The target is a DinB family protein from a Nitrospirota bacterium.

Target sequence: MPTFEGTKLSESIRAKTSEMRTLCSTMSEETASRAPAGRWSPKQIISHLCGPDGIGFMPALRSILELDTPLLDITAEDPFFTERRSRMPMKDLLAEFEQEYLLMADLIAAATEEDLARKARIPLFKDTPLGENPTLATFVGALGEWHMDFHMNHMKEILQAVGTEGGKAS

Starting binder: SNERNFPPEKLREHMIRVRVYIRELRSLIEYLRGKGKLSEDDLRRLNAMIERAKERLERLKRYLAQ

In silico complex, binder last:
């Protein structure tokens, strides 16, 4: 019932999740909370990757398995950075992030060939090559691989910016 | 909504969000181009999305300047 495609995608997501956690694991809380001028803080980046506070992305993914072409109202630019998340230590926010993406990896690893082909309706994707009706495989690949890679590079840029500003001020 | 009524700090927050979104769209174009999976129609549509986001950013800047 598991597929080669789903297994490979799961392994990729786990590796990228581990890479992000390693990238962020040693930063101070001060660094994690610092937003360079006109940019997000490291915590805001991780918060954005976690999805809506208290919800995440797992309910949307499960709905694709349970419903015929569910409507998913995805917001692209929202950091979801609530008061609760702003007060969480970075290590705890990283643990929430890891939990979300390991659950996503588990879901896609267990998915059958039929599951991978199930579709959602995502208006956000309408004018993109992903299309308004992406498959589960396409949507999980977008979130867990491409979007993760984008924000890993984003995190590296922010850490360079924070290091430069922090090195000059005291 | 009604963005022109946002207080200044909310306007700045939304400007940051729009900048991140524009960077995401540019990154998607480069990713798909690298895989040879970006048609002329797809590129046109993605560029139109970027232009609409830039227009929103300019509006937010004007509201902040009021």

Every structure here is a computed model, and every statement about binding is inferred from such models rather than measured.

What happens with asparagine in place of Glu24 and methionine in place of Arg45, on the binder's first and second helices respectively?

Result: Predicted binding is about the same, so the starting design remains the incumbent, the best so far. Asn24 keeps the glutamate's contact with target Phe150 but loses Trp146. Met45 rests on target Thr128 and Pro129, whereas the arginine only grazed Asp127. Gains and losses may roughly cancel.

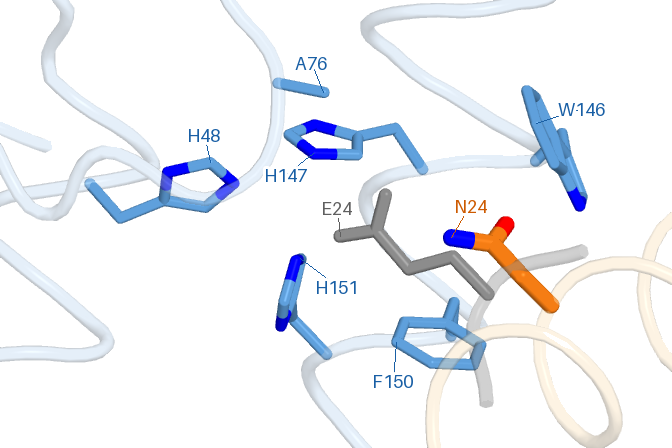
Asparagine in place of Glu24 near target Trp146 and Phe150, with the old side chain gray, the new one orange and target residues blue. Each close-up shows one of several predicted models, with close polar atoms joined by dashes; the text follows the consensus of the predictions, so the two can differ.

How does tyrosine in place of Asp42, on the binder's second helix, fare?

Result: Predicted binding is stronger, and this mutant becomes the incumbent. The aspartate touched only target Pro129, while the tyrosine lies along Asp127, Thr128 and Pro129. Binder Arg45 also gains a salt bridge to Asp127. A broad ring probably covers this loop better, and removing a negative charge near Asp127 may help.

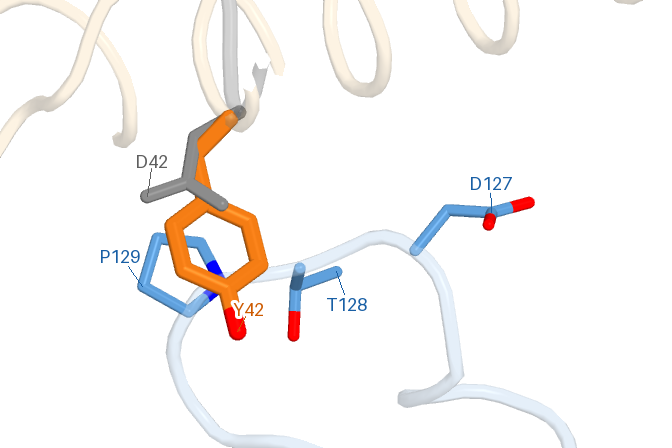
Tyrosine in place of Asp42, with target Asp127, Thr128 and Pro129.

What about glutamate in place of Arg23 and tyrosine in place of Leu28, both on the binder's first helix?

Result: The mutant takes over as incumbent, with much stronger predicted binding. Arg23 touched target Phe150 and formed a salt bridge with Glu157, but sat near the target's positively charged Arg39. Glu23 gives up the bridge and hardly reaches Phe150, yet removes that like-charge pairing. Tyr28 keeps target Trp146 and adds Pro129. Either charge relief or extra packing could explain the gain.

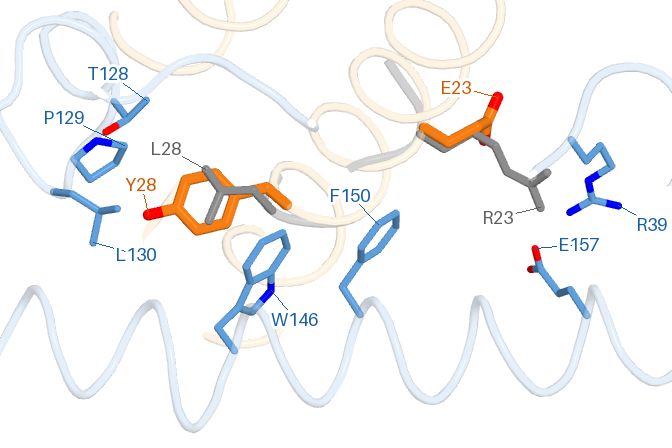
Glutamate in place of Arg23 and tyrosine in place of Leu28, with target Arg39, Pro129, Trp146, Phe150 and Glu157.

Suppose the binder takes serine in place of Glu23 and histidine in place of Leu46?

Result: Predicted binding is much weaker. No reliable bound arrangement emerges, so new contacts cannot be read. The mutant gives up a negative charge and a leucine that lay against target Thr128, and either loss could matter.

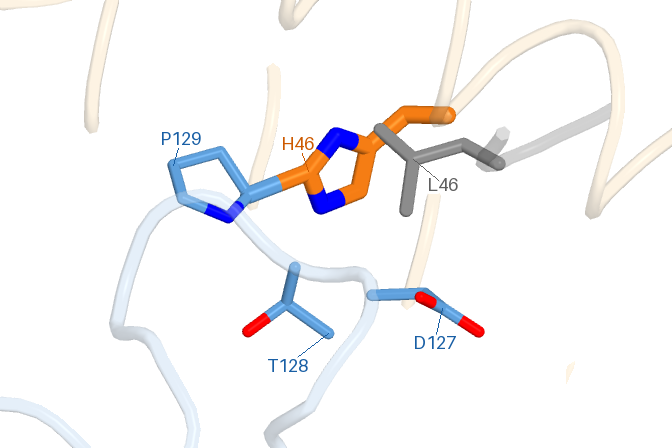
Histidine in place of Leu46, with target Asp127, Thr128 and Pro129.

What comes of tryptophan in place of Arg17 and leucine in place of Tyr28 in the binder?

Result: This pair leaves predicted binding much weaker. Trp17 keeps the arginine's contacts with target Asp78 and Pro79 and adds Trp40 and Glu77. Leu28 stays on target Trp146 and trades Pro129 for Thr128. These contacts do not explain the drop, though they show that touching more of the target is no guarantee of improvement.

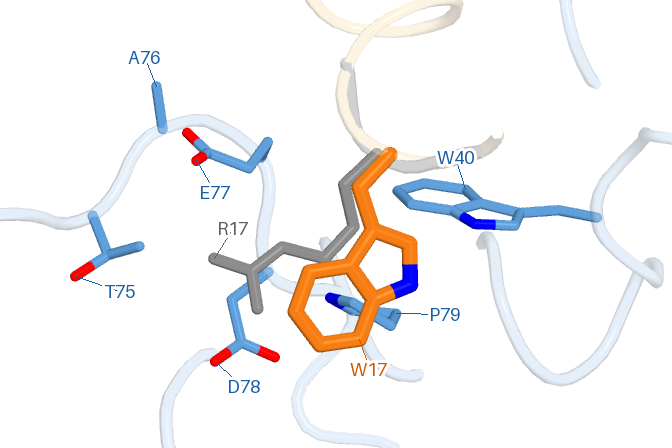
Tryptophan in place of Arg17, with target Trp40, Glu77, Asp78 and Pro79.

Where do histidine in place of Val20 and aspartate in place of Ser27 leave the binder?

Result: Predicted binding is far weaker, and the model cannot place the binder with confidence. Val20 sat against target Trp40, Glu77 and His154, and Ser27 against Phe150. Histidine may crowd the first site, or aspartate may be costly to bury against an aromatic ring.

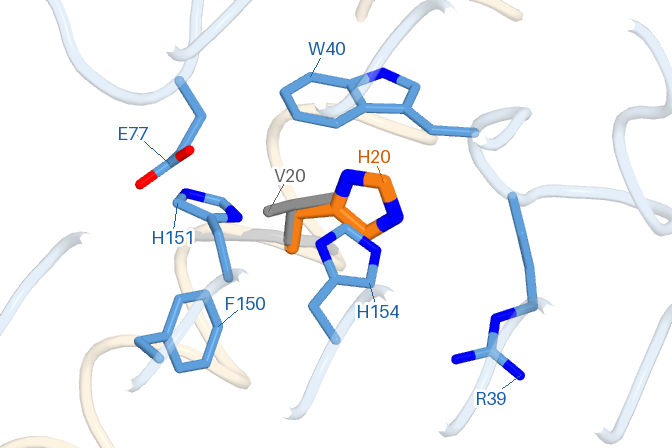
Histidine in place of Val20, laid onto the incumbent's pose, with target Trp40, Glu77 and His154.

What if the binder has leucine in place of Tyr28 and phenylalanine in place of Leu32?

Result: Predicted binding is stronger, and both replacements pass into the new incumbent. Leu28 leaves target Pro129 but contacts Thr128, Leu130 and Trp146. One helical turn away, Phe32 keeps Pro129 and also reaches Leu130. Binder Glu24 gains a hydrogen bond to target His147. The two nonpolar side chains seem to share this patch well, though their contributions cannot be separated.

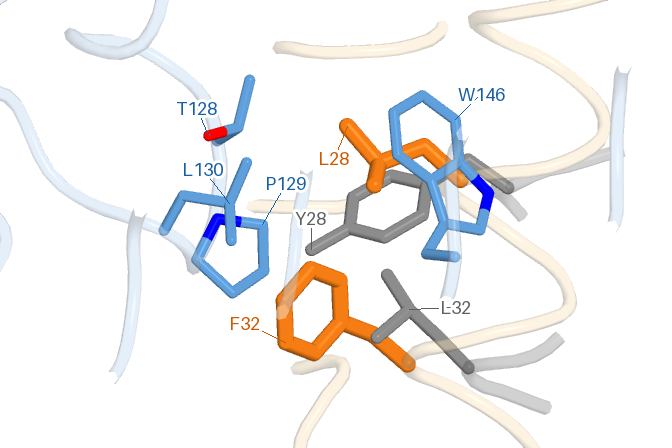
Leucine in place of Tyr28 and phenylalanine in place of Leu32, with target Thr128, Pro129, Leu130 and Trp146.

What does glutamate in place of the binder's Arg17 do?

Result: Predicted binding barely moves, and the incumbent stays. Glu17 loses the salt bridge to target Asp78 but still lies against Glu77 and Pro79. Since even a charge reversal is tolerated, that bridge probably contributes little.

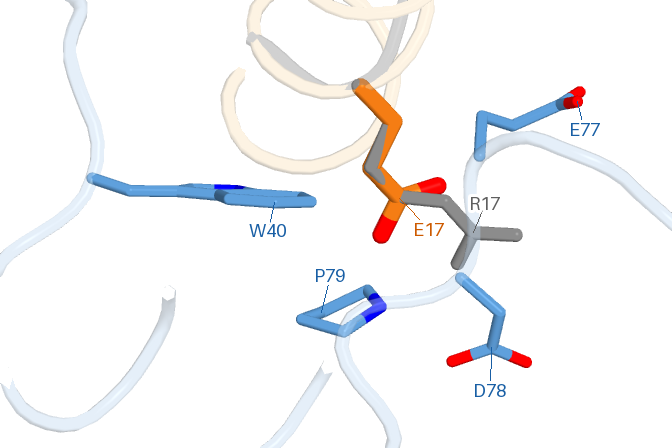
Glutamate in place of Arg17, with target Glu77, Asp78 and Pro79.

How does the binder respond to proline in place of Ile16 and leucine in place of Phe32?

Result: Much weaker binding is predicted, with no dependable docking. Ile16 covered target Gly38, Arg39 and Trp40, while Phe32 covered Pro129 and Leu130. Proline lacks the backbone hydrogen that a helix uses for bonding and may distort the first helix, but losing the ring could also contribute.

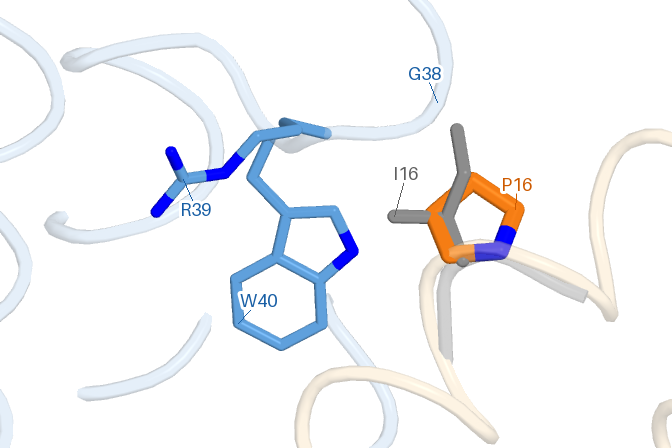
Proline in place of Ile16, with target Gly38, Arg39 and Trp40.

And asparagine in place of the binder's Leu28?

Result: This single replacement makes predicted binding much weaker and leaves the binder's placement uncertain. Leucine nestled among target Thr128, Leu130 and Trp146. Asparagine is similar in size but polar, so the site appears to need a hydrophobic side chain.

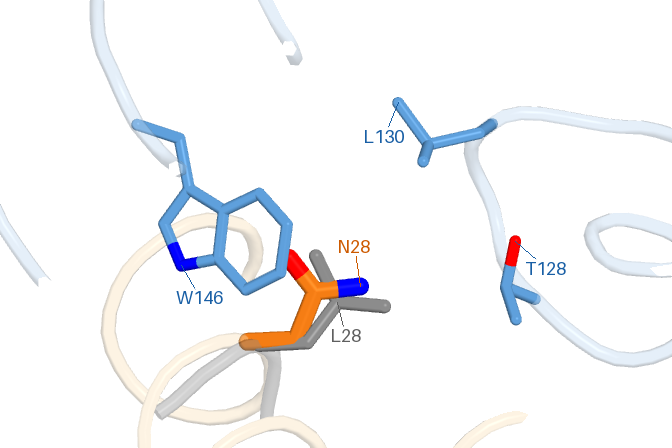
Asparagine in place of Leu28, laid onto the incumbent's pose, with target Thr128, Leu130 and Trp146.

What follows from methionine in place of Leu28 and leucine in place of Phe32 in the binder?

Result: Predicted binding is again much weaker. Met28 retains target Thr128 and Trp146, and Leu32 retains Pro129, but both lose Leu130. A new salt bridge from binder Arg52 to target Asp127 does not compensate. Being nonpolar seems insufficient here, and shape and reach probably matter too.

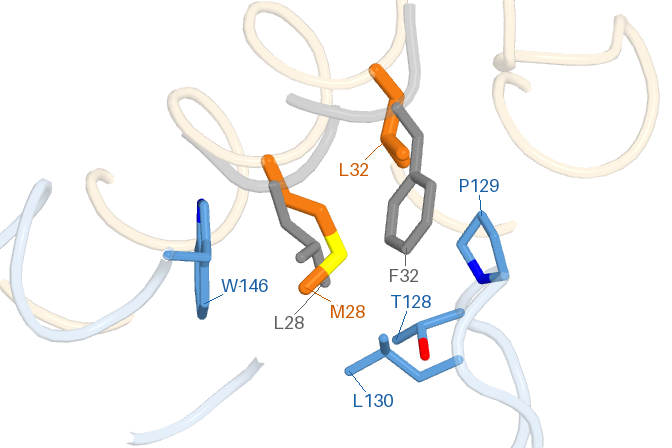
Methionine in place of Leu28 and leucine in place of Phe32, with target Thr128, Pro129, Leu130 and Trp146.

How do valine in place of Phe32 and tryptophan in place of Tyr42 suit the binder?

Result: The mutant's predicted binding is weaker. Trp42 touches the same target residues as the tyrosine, Asp127 through Pro129, while the short Val32 keeps Pro129 and misses Leu130. That lost contact is a plausible cause, although the bulkier tryptophan may share responsibility.

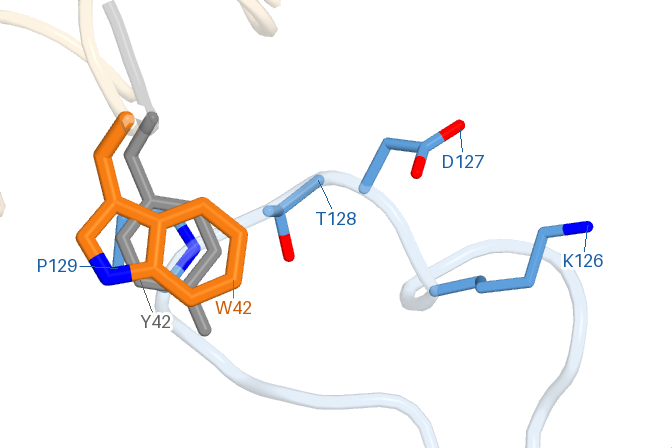
Tryptophan in place of Tyr42, with target Asp127, Thr128 and Pro129.

What if the binder carries aspartate in place of Tyr31 and lysine in place of Leu46?

Result: Predicted binding is far weaker, and no convincing complex forms in the model. Tyr31 lay against target Trp146, and Leu46 against Thr128. Both replacements put a charge where an uncharged side chain packed, which may be costly because charges prefer to stay in water.

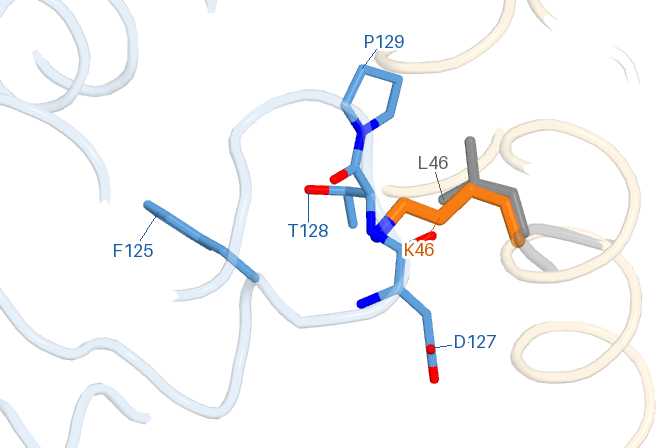
Lysine in place of Leu46, laid onto the incumbent's pose, with target Asp127, Thr128 and Pro129.

What about tyrosine in place of Val20, with valine in place of Leu38 in the loop joining the binder's helices?

Result: Predicted binding comes out much weaker. Tyr20 keeps target Trp40 and His154, adds Arg39, and hydrogen bonds to His154 and the Trp40 backbone. Val38 loses the leucine's faint touch on target Pro129. Binder Glu24 also loses its hydrogen bond to target His147, so the large ring may be shifting the helix, though the loop replacement could matter too.

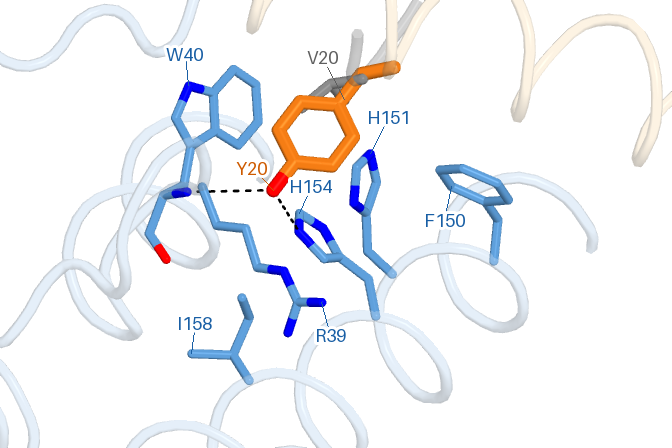
Tyrosine in place of Val20, with target Arg39, Trp40 and His154.

How does the binder do with aspartate in place of Val20 and serine in place of Arg56?

Result: Binding is predicted to be much weaker, with no trustworthy placement. Aspartate brings a charge to the spot where valine met target Trp40 and His154, and serine removes the arginine that paired with target Glu77. Histidine, tyrosine and aspartate at position 20 all accompany large losses, suggesting a preference for something small and nonpolar, though none is tested alone.

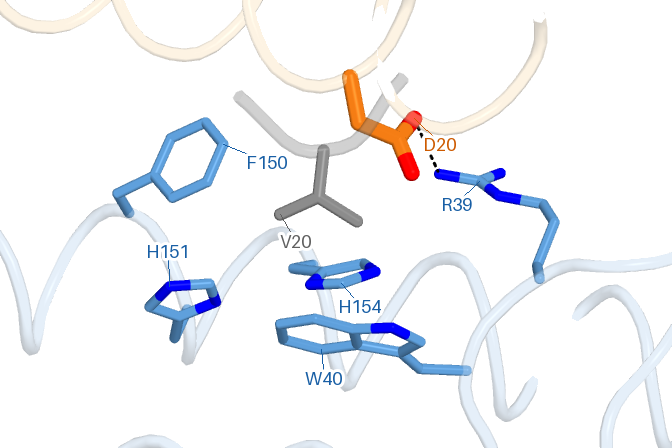
Aspartate in place of Val20, with target Trp40 and His154.

What happens with isoleucine in place of Tyr42 and histidine in place of Leu46 in the binder?

Result: Predicted binding is essentially unchanged, and the incumbent holds. Ile42 keeps only target Pro129, but His46 touches both Thr128 and Pro129 and forms a backbone-to-backbone hydrogen bond with Asp127. One position may make up for the other. Histidine is therefore tolerable here, which hints that the earlier loss with Ser23 and His46 owes something to the serine, although the surrounding residues differ.

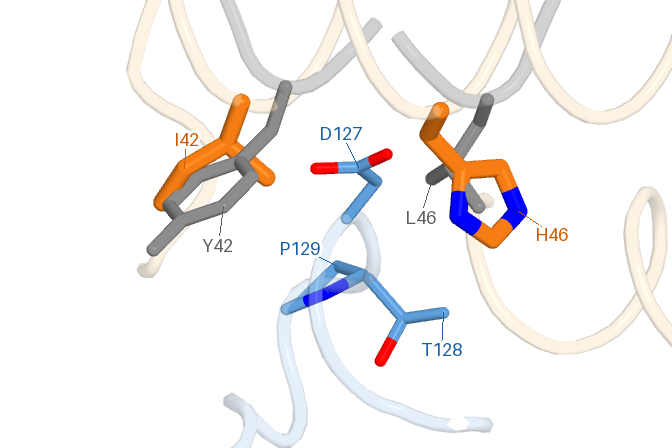
Isoleucine in place of Tyr42 and histidine in place of Leu46, with target Asp127, Thr128 and Pro129.

What do histidine in place of Arg17 and threonine in place of Leu28 bring to the binder?

Result: They give much weaker predicted binding. His17 loses target Asp78 and gains Trp40, while Thr28 keeps only Trp146. Hydrogen bonds from binder Glu24 to target His147 and from binder Ser27 to target Trp146 disappear. Since position 17 tolerates glutamate and position 28 rejects asparagine, the small, polar threonine is the likelier cause.

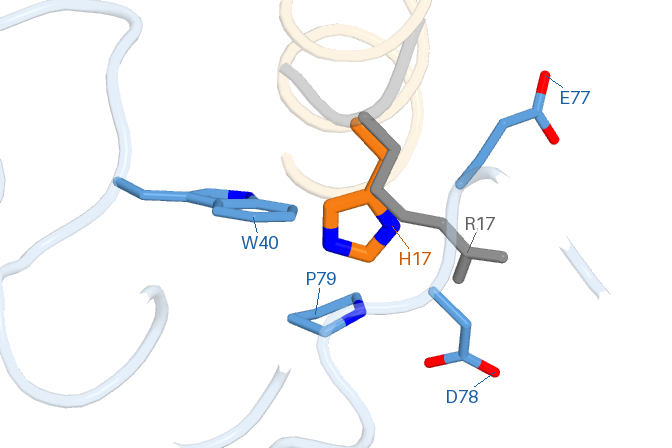
Histidine in place of Arg17, with target Trp40, Glu77, Asp78 and Pro79.

The best design overall carries glutamate in place of Arg23, phenylalanine in place of Leu32 and tyrosine in place of Asp42, with Leu28 restored. Its modelled interface is confident, and its predicted binding is much stronger than that of the starting design.

Final binder: SNERNFPPEKLREHMIRVRVYIEELRSLIEYFRGKGKLSEDYLRRLNAMIERAKERLERLKRYLAQ

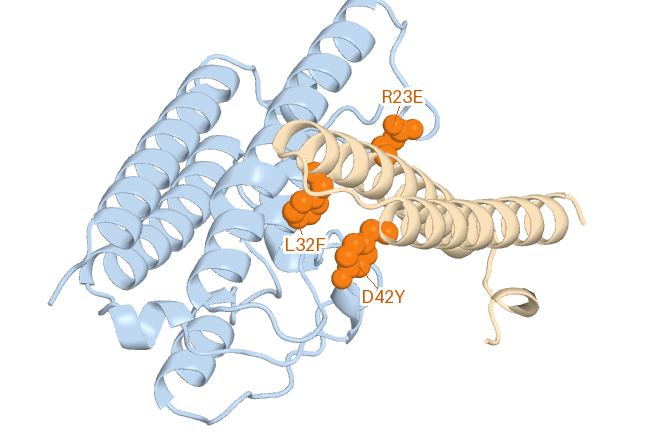
The final complex, with the target pale blue, the binder pale orange and side chains that differ from the start shown as orange spheres.

What, then, does this target want? The predictions favor hydrophobic cover over its Thr128 to Leu130 loop and Trp146, supplied by binder Leu28 and Phe32, with Tyr31 alongside and Tyr42 lying along target Asp127 to Pro129. The evidence is clearest for positions 28 and 42, where single replacements show an effect.

Further along the first helix, the favored design keeps nonpolar Ile16 and compact Val20 against target Trp40. Binder Glu24 hydrogen bonds to target His48, His147 and His151, and the small Ser27 to Trp146. Glutamate appears to suit binder position 23 better than arginine, perhaps because target Arg39 is nearby, while position 17 accepts either charge.

The predictions argue against polar side chains at binder position 28 and, less directly, against smaller ones at 32, bulk or charge at 20, charges at 27, 31 and 46, and proline within the first helix. Keeping the nonpolar surfaces well matched appears to count for more than adding salt bridges or hydrogen bonds.